Designing a nanobody against the DUF4327 domain-containing protein from Nostocales

Target sequence: MIQQVIHPMVKLQHNVQSLIESNIIKSDDKIWKIALLYGDEWQYWKQELLDFGFSTQDPIGDLLAVETWDDE

Starting nanobody, numbered sequentially along the chain: EVQLVESGGGLVQAGGSLRLSCAASGSYTLSSNLRWYRQAPGKQRELVASIASNGRTLYVDSVKGRFTISRDNAENTLYLQMNSLKPEDTAVYYCWDREDELSDIDYWGQGTQVTVSS

Co-folded model of the target and the binder:
Amino acid sequence: MIQQVIHPMVKLQHNVQSLIESNIIKSDDKIWKIALLYGDEWQYWKQELLDFGFSTQDPIGDLLAVETWDDE
Amino acid sequence: EVQLVESGGGLVQAGGSLRLSCAASGSYTLSSNLRWYRQAPGKQRELVASIASNGRTLYVDSVKGRFTISRDNAENTLYLQMNSLKPEDTAVYYCWDREDELSDIDYWGQGTQVTVSS
Repeated sequence: MIQQVIHPMVKLQHNVQSLIESNIIKSDDKIWKIALLYGDEWQYWKQELLDFGFSTQDPIGDLLAVETWDDE
Repeated sequence: EVQLVESGGGLVQAGGSLRLSCAASGSYTLSSNLRWYRQAPGKQRELVASIASNGRTLYVDSVKGRFTISRDNAENTLYLQMNSLKPEDTAVYYCWDREDELSDIDYWGQGTQVTVSS
């Protein structure tokens, strides 16, 4: 089943989970490691993270634990 | 000196409800980015819920639909409404405040114990 609509943060979570499964990053690494891997694409993800109160100093595990991204 | 103080914890039966509060001491105004974390015995501290200045909220999978994070700016207080509690929710709950989004300084409360019996 292909997801028809993917929240940007859910898409990010999926990509990050894949990096963990490949042993490229760990859940206790800080989010800035993702920023280094994404380069110019990071500007988009950074804005979404900031809108939810995340920063580059937060652990990746906190990002992955989120189930609900409420835009209300 | 900033001190965050949690309250509202206690012992409750599964299916019950609790409302946690977090207030700052002195003249400190809670920042724009507030969170609840929890730590069960033998486990690492984990995110529960977060509320940002624009009102956006987020929740982790284990509490989705059961917990509600909110804040009251007039009372300078952060809340966590916890419904349909389960034994796996047993933990020390901490409020968290990042002083400024450009700062490396985080403030933590000392925690309030929540125990959910089966």

All structures and binding effects here are computed estimates, and none has been tested experimentally.

1. The first mutant has arginine in place of Asn33, which rests on target Gly53, and asparagine in place of Tyr59, which touches target Thr68 and pairs backbones with Glu67 and Thr68. For binding, the pair presumably makes the nanobody inferior to the starting design. No reliable pose emerges, and neither replacement can be blamed individually.

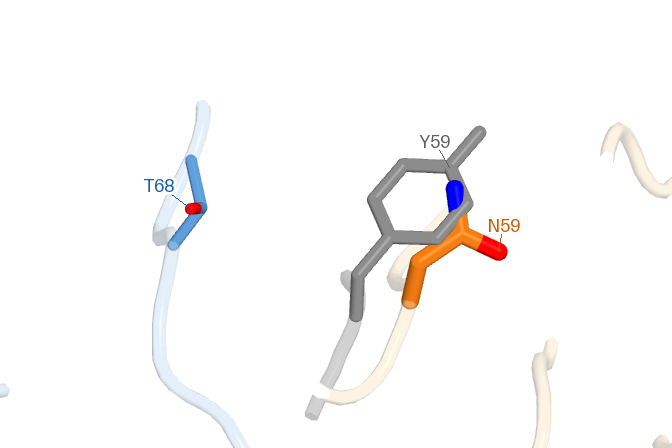
Asparagine in place of Tyr59 near target Thr68, with the old side chain gray, the new one orange and the target blue. The close-ups each come from a single predicted structure, whose polar contacts are dashed; some don't hold up in repeat predictions, and the text doesn't count them.

2. Histidine goes in place of Arg98, a CDR3 residue that hydrogen-bonds to target Ser55 and salt-bridges Asp58. Predicted affinity slips. The binding mode is unresolved, but shorter, mostly neutral histidine probably cannot maintain the salt bridge.

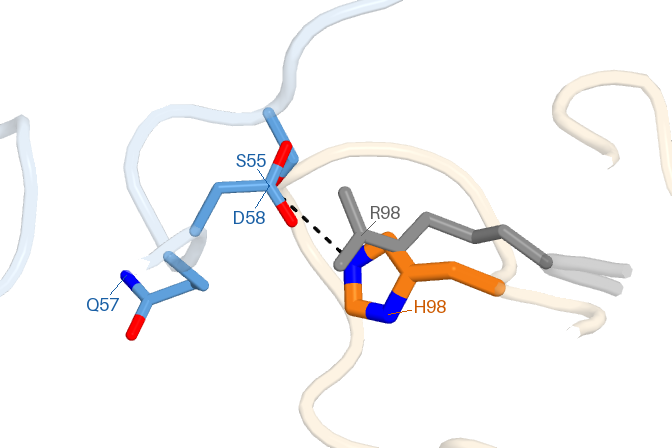
Histidine in place of Arg98, with target Ser55, Gln57 and Asp58.

3. Isoleucine goes in place of CDR2's Thr57, which hydrogen-bonds to target Asp70, partly backbone to backbone. The mutant is predicted to bind about as tightly as the starting design, which remains the current lead. Ile57 has no lasting contact and binder Tyr59 loses its backbone bonds, perhaps offset by a new hydrogen bond from binder Lys64 to target Thr68.

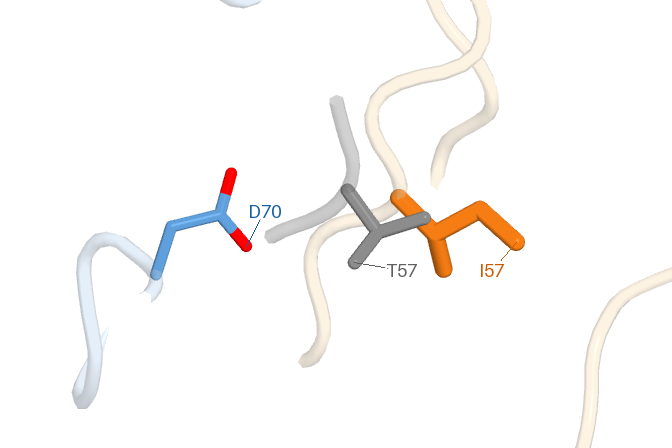
Isoleucine in place of Thr57, with target Asp70.

4. Serine goes in place of CDR2's Leu58, which lies against target Phe52, Phe54, Val66 and Trp69. This presumably makes a superior binder, and it becomes the current lead. Ser58 touches only Val66 and Trp69. Losing hydrophobic contacts doesn't explain a gain, though a smaller residue may let the neighboring backbone settle more comfortably.

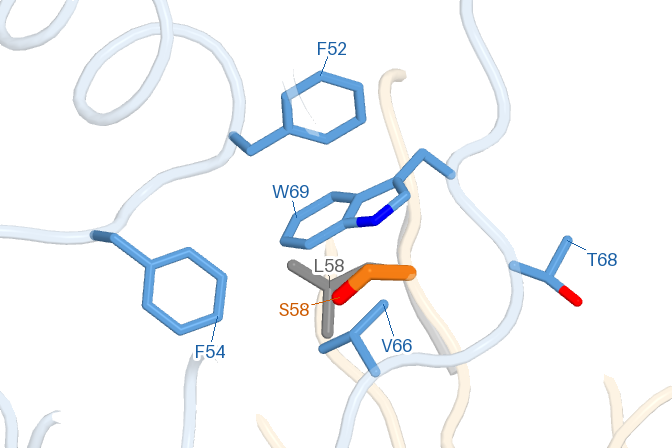
Serine in place of Leu58, with target Phe52, Phe54, Val66, Thr68 and Trp69.

5. This mutant has lysine in place of Asn54, which hydrogen-bonds to target Asp51's backbone, and serine in place of Arg98, the partner of target Ser55 and Asp58. Computed affinity falls sharply. The model finds no dependable pose. Losing the arginine's charge is a plausible cause, but the lysine may contribute.

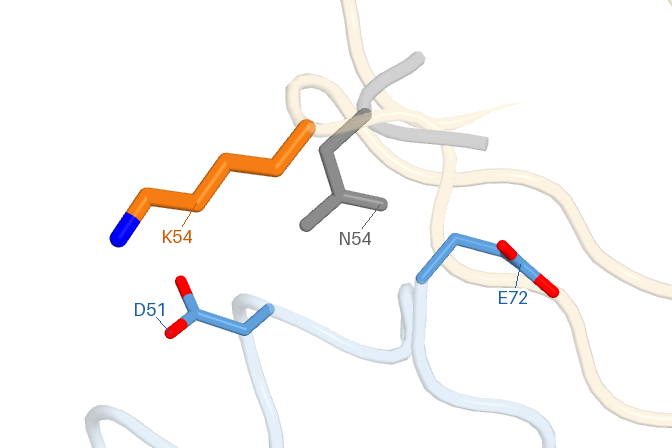
Lysine in place of Asn54, with target Asp51 and Glu72.

6. Arginine goes in place of CDR2's Tyr59, which pairs backbones with target Glu67 and Thr68 and leans on the latter. The modelled complex is less tight than the current lead's. Arg59 keeps those contacts and adds a salt bridge to target Asp70, so the contacts don't account for the loss.

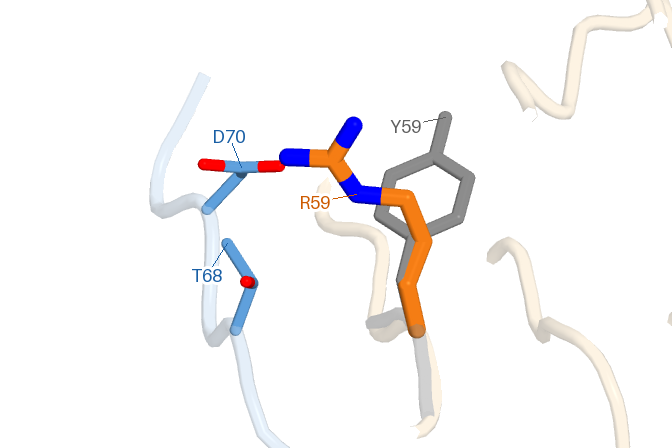
Arginine in place of Tyr59, with target Thr68 and Asp70.

7. Asparagine goes in place of Thr57, the hydrogen-bonding partner of target Asp70. The expected result is an inferior binder. Backbone pairing survives, but the other bond to Asp70 disappears, as does binder Arg56's contact with target Asp71. Isoleucine lost its Asp70 bonds without penalty, so the cause is unclear.

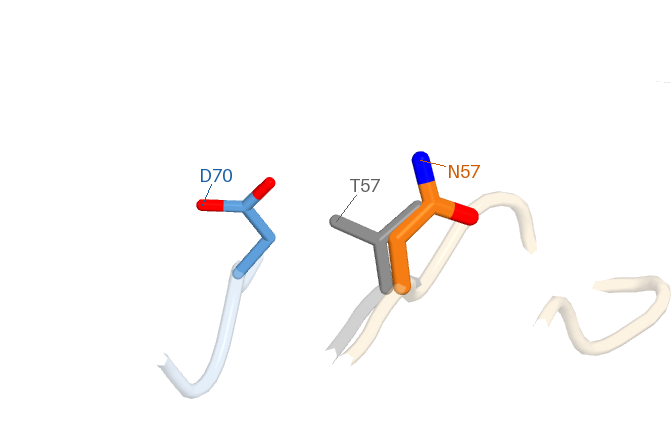
Asparagine in place of Thr57, with target Asp70.

8. Glutamine goes in place of Leu34 in CDR1, and aspartate in place of Leu102 in CDR3. Neither leucine touches the target consistently. Predicted affinity climbs, and both replacements join Ser58 in the current lead. Asp102 salt-bridges target Lys46 and rests on Leu50, while Gln34 makes no stable contact. Binder Arg35 and Tyr37 gain packing against target Phe54 and Asp62 respectively, and binder Arg56 leaves target Asp51 and Asp71 for Asp70. The new charge pair seems the likeliest benefit, although neither replacement is tested alone.

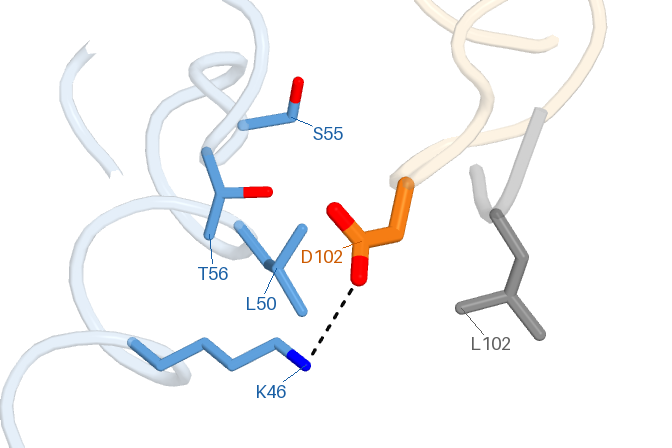
Aspartate in place of Leu102, with target Lys46, Leu50, Ser55 and Thr56.

9. Lysine goes in place of Thr57, which now holds target Asp70 through its backbone alone. This mutant is modelled to bind about as tightly as the current lead and isn't kept. Backbone pairing persists, which may explain the tolerance. Binder Arg56 swaps target Asp70 and Glu72 for Asp71 and an Asp51 salt bridge, while binder Tyr37 loses its packing against target Asp62.

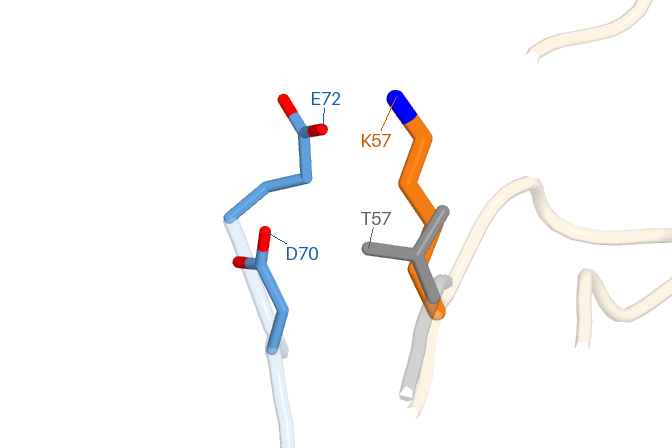
Lysine in place of Thr57, with target Asp70 and Glu72.

10. Arginine in place of Tyr59 returns in the newer background, where the tyrosine still pairs backbones with target Glu67 and Thr68. It presumably leaves the binder inferior to the current lead. The pairing holds and the salt bridge to target Asp70 forms again, while binder Arg56 and Tyr37 shift as in mutant 9. Perhaps tyrosine supports this strand-like backbone better than flexible arginine does.

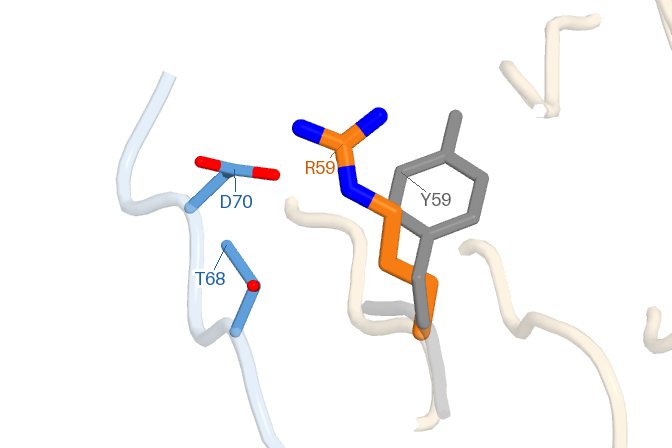
Arginine in place of Tyr59, with target Thr68 and Asp70.

11. Glycine goes in place of Arg98, which engages target Ser55 and Asp58. With this replacement, computed affinity drops steeply. No convincing complex is found. As with histidine and serine, the likely problem is the absence of a long, positive side chain reaching Asp58, and glycine may also loosen the loop.

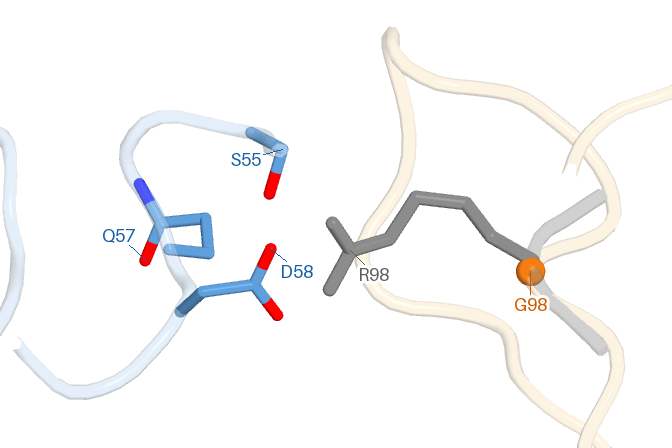
Glycine in place of Arg98, with target Ser55, Gln57 and Asp58.

12. Glutamine goes in place of CDR2's Arg56, which contacts target Phe52, Asp70 and Glu72 and hydrogen-bonds to Asp71's backbone. The mutant is predicted to bind less tightly than the current lead. Gln56 retains only Phe52 and Asp70, although binder Lys64 picks up target Thr68. The target's acidic tail probably prefers arginine's reach and charge.

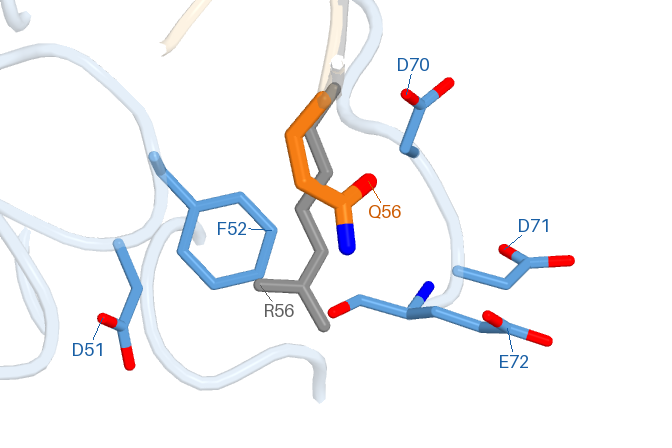
Glutamine in place of Arg56, with target Asp51, Phe52, Asp70, Asp71 and Glu72.

13. Threonine goes in place of Asp106, a CDR3 residue with no persistent target contact. The binder is expected to be superior, and it becomes the current lead. Thr106 has no regular partner either, but binder Asn33 gains a hydrogen bond to target Gly53's backbone and binder Arg98 settles against target Ser55. The effect looks indirect, possibly through loop shape or reduced repulsion from an acidic target.

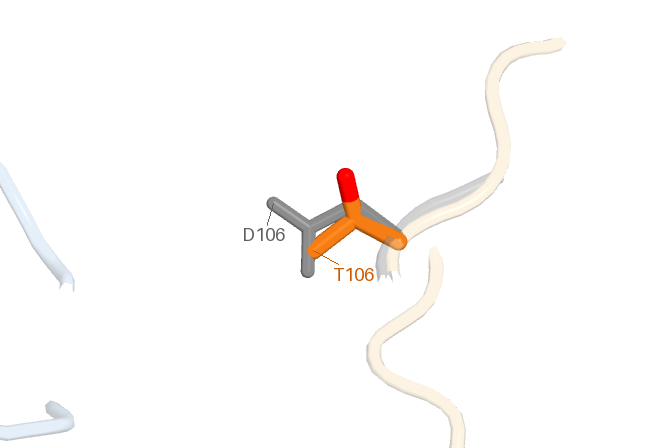
Threonine in place of Asp106, with no target residue near enough to draw.

14. Aspartate goes in place of Ser58, which touches target Val66 and Trp69. Predicted affinity plunges. The new residue keeps both contacts, so the likely cost is putting a negative charge against a hydrophobic patch flanked by acidic residues.

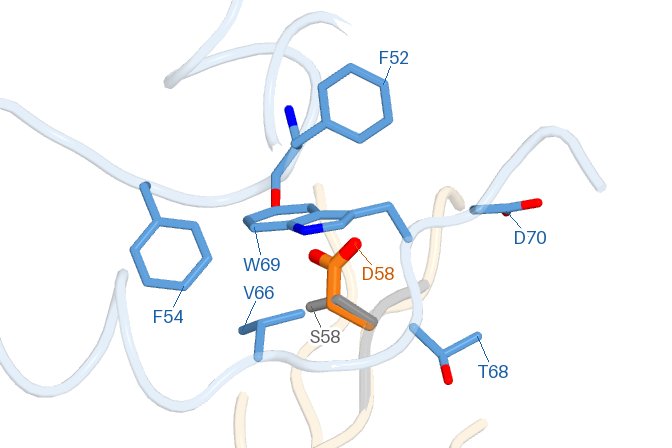
Aspartate in place of Ser58, with target Phe52, Phe54, Val66, Thr68, Trp69 and Asp70.

15. This mutant has histidine in place of Ser50, which only grazes target Gly53, and methionine in place of Glu101, which lies against target Leu50. It is computed to bind far less tightly than the current lead. Its placement on the target is uncertain. Histidine might crowd the interface, but the two effects can't be separated.

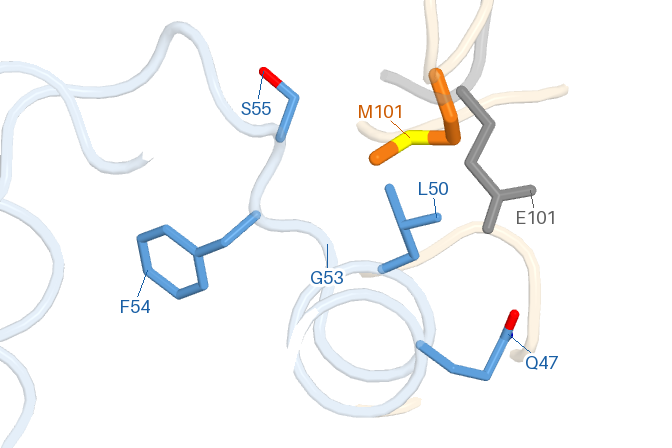
Methionine in place of Glu101, with target Gln47, Leu50, Gly53, Phe54 and Ser55.

16. Asparagine goes in place of Ser58, beside target Val66 and Trp69. Binding is presumably on par with the current lead, so serine stays. Asn58 keeps both contacts and hydrogen-bonds to target Phe52's backbone, while binder Arg56 bonds to target Asp71's. Since asparagine is about aspartate's size, this points to charge as the trouble in mutant 14.

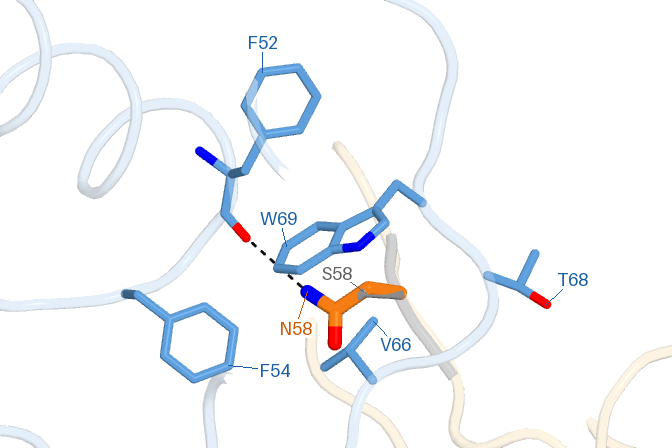
Asparagine in place of Ser58, with target Phe52, Phe54, Val66, Thr68 and Trp69.

17. Phenylalanine goes in place of CDR2's Ala52, which sits against the target's Phe52. Modelled affinity falls heavily. No trustworthy pose results, probably because the ring can't fit a space suited to a methyl group.

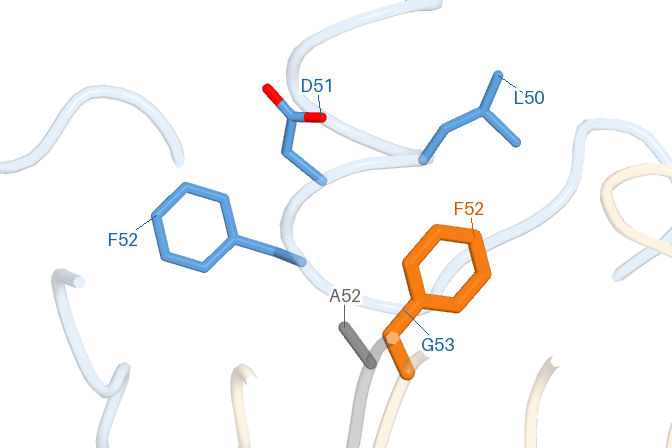
Phenylalanine in place of Ala52, with target Leu50, Asp51, Phe52 and Gly53.

The best design is mutant 13, carrying Gln34, Ser58, Asp102 and Thr106. It is predicted to bind far better than the starting nanobody, with moderate confidence in the modelled interface.

Final sequence: EVQLVESGGGLVQAGGSLRLSCAASGSYTLSSNQRWYRQAPGKQRELVASIASNGRTSYVDSVKGRFTISRDNAENTLYLQMNSLKPEDTAVYYCWDREDEDSDITYWGQGTQVTVSS

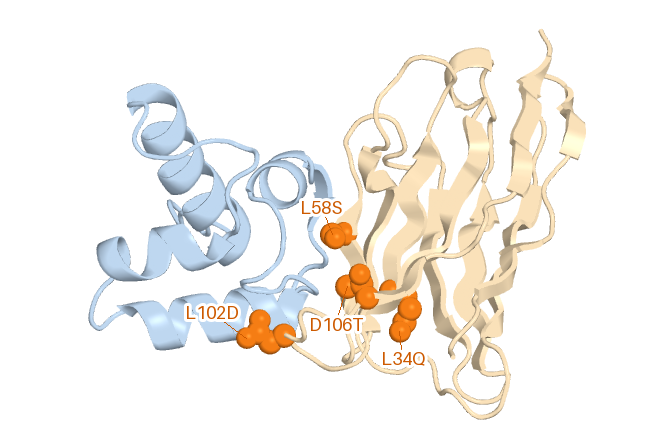
The final complex, with the target pale blue, the binder pale orange and side chains that differ from the start as orange spheres.

For this largely acidic target, the predictions favor arginine at binder position 98, facing target Asp58, and at 56, beside the acidic tail. They favor keeping Tyr59, whose backbone pairs with target Glu67 and Thr68, while binder position 57 accepts threonine, isoleucine or lysine. Around the target's aromatic patch, they prefer small Ala52 and neutral, polar serine or asparagine at 58. Aspartate at 102, facing target Lys46, is favored together with Gln34, and threonine beats aspartate at 106. Binder Arg35 and Tyr37 also hold target Asp58 and Asp62, though neither is varied.

The predictions argue against removing Arg56 or Arg98, adding bulk at 52, placing a negative charge at 58, using asparagine at 57, or combining His50 with Met101. They also disfavor arginine at 59, despite its extra salt bridge.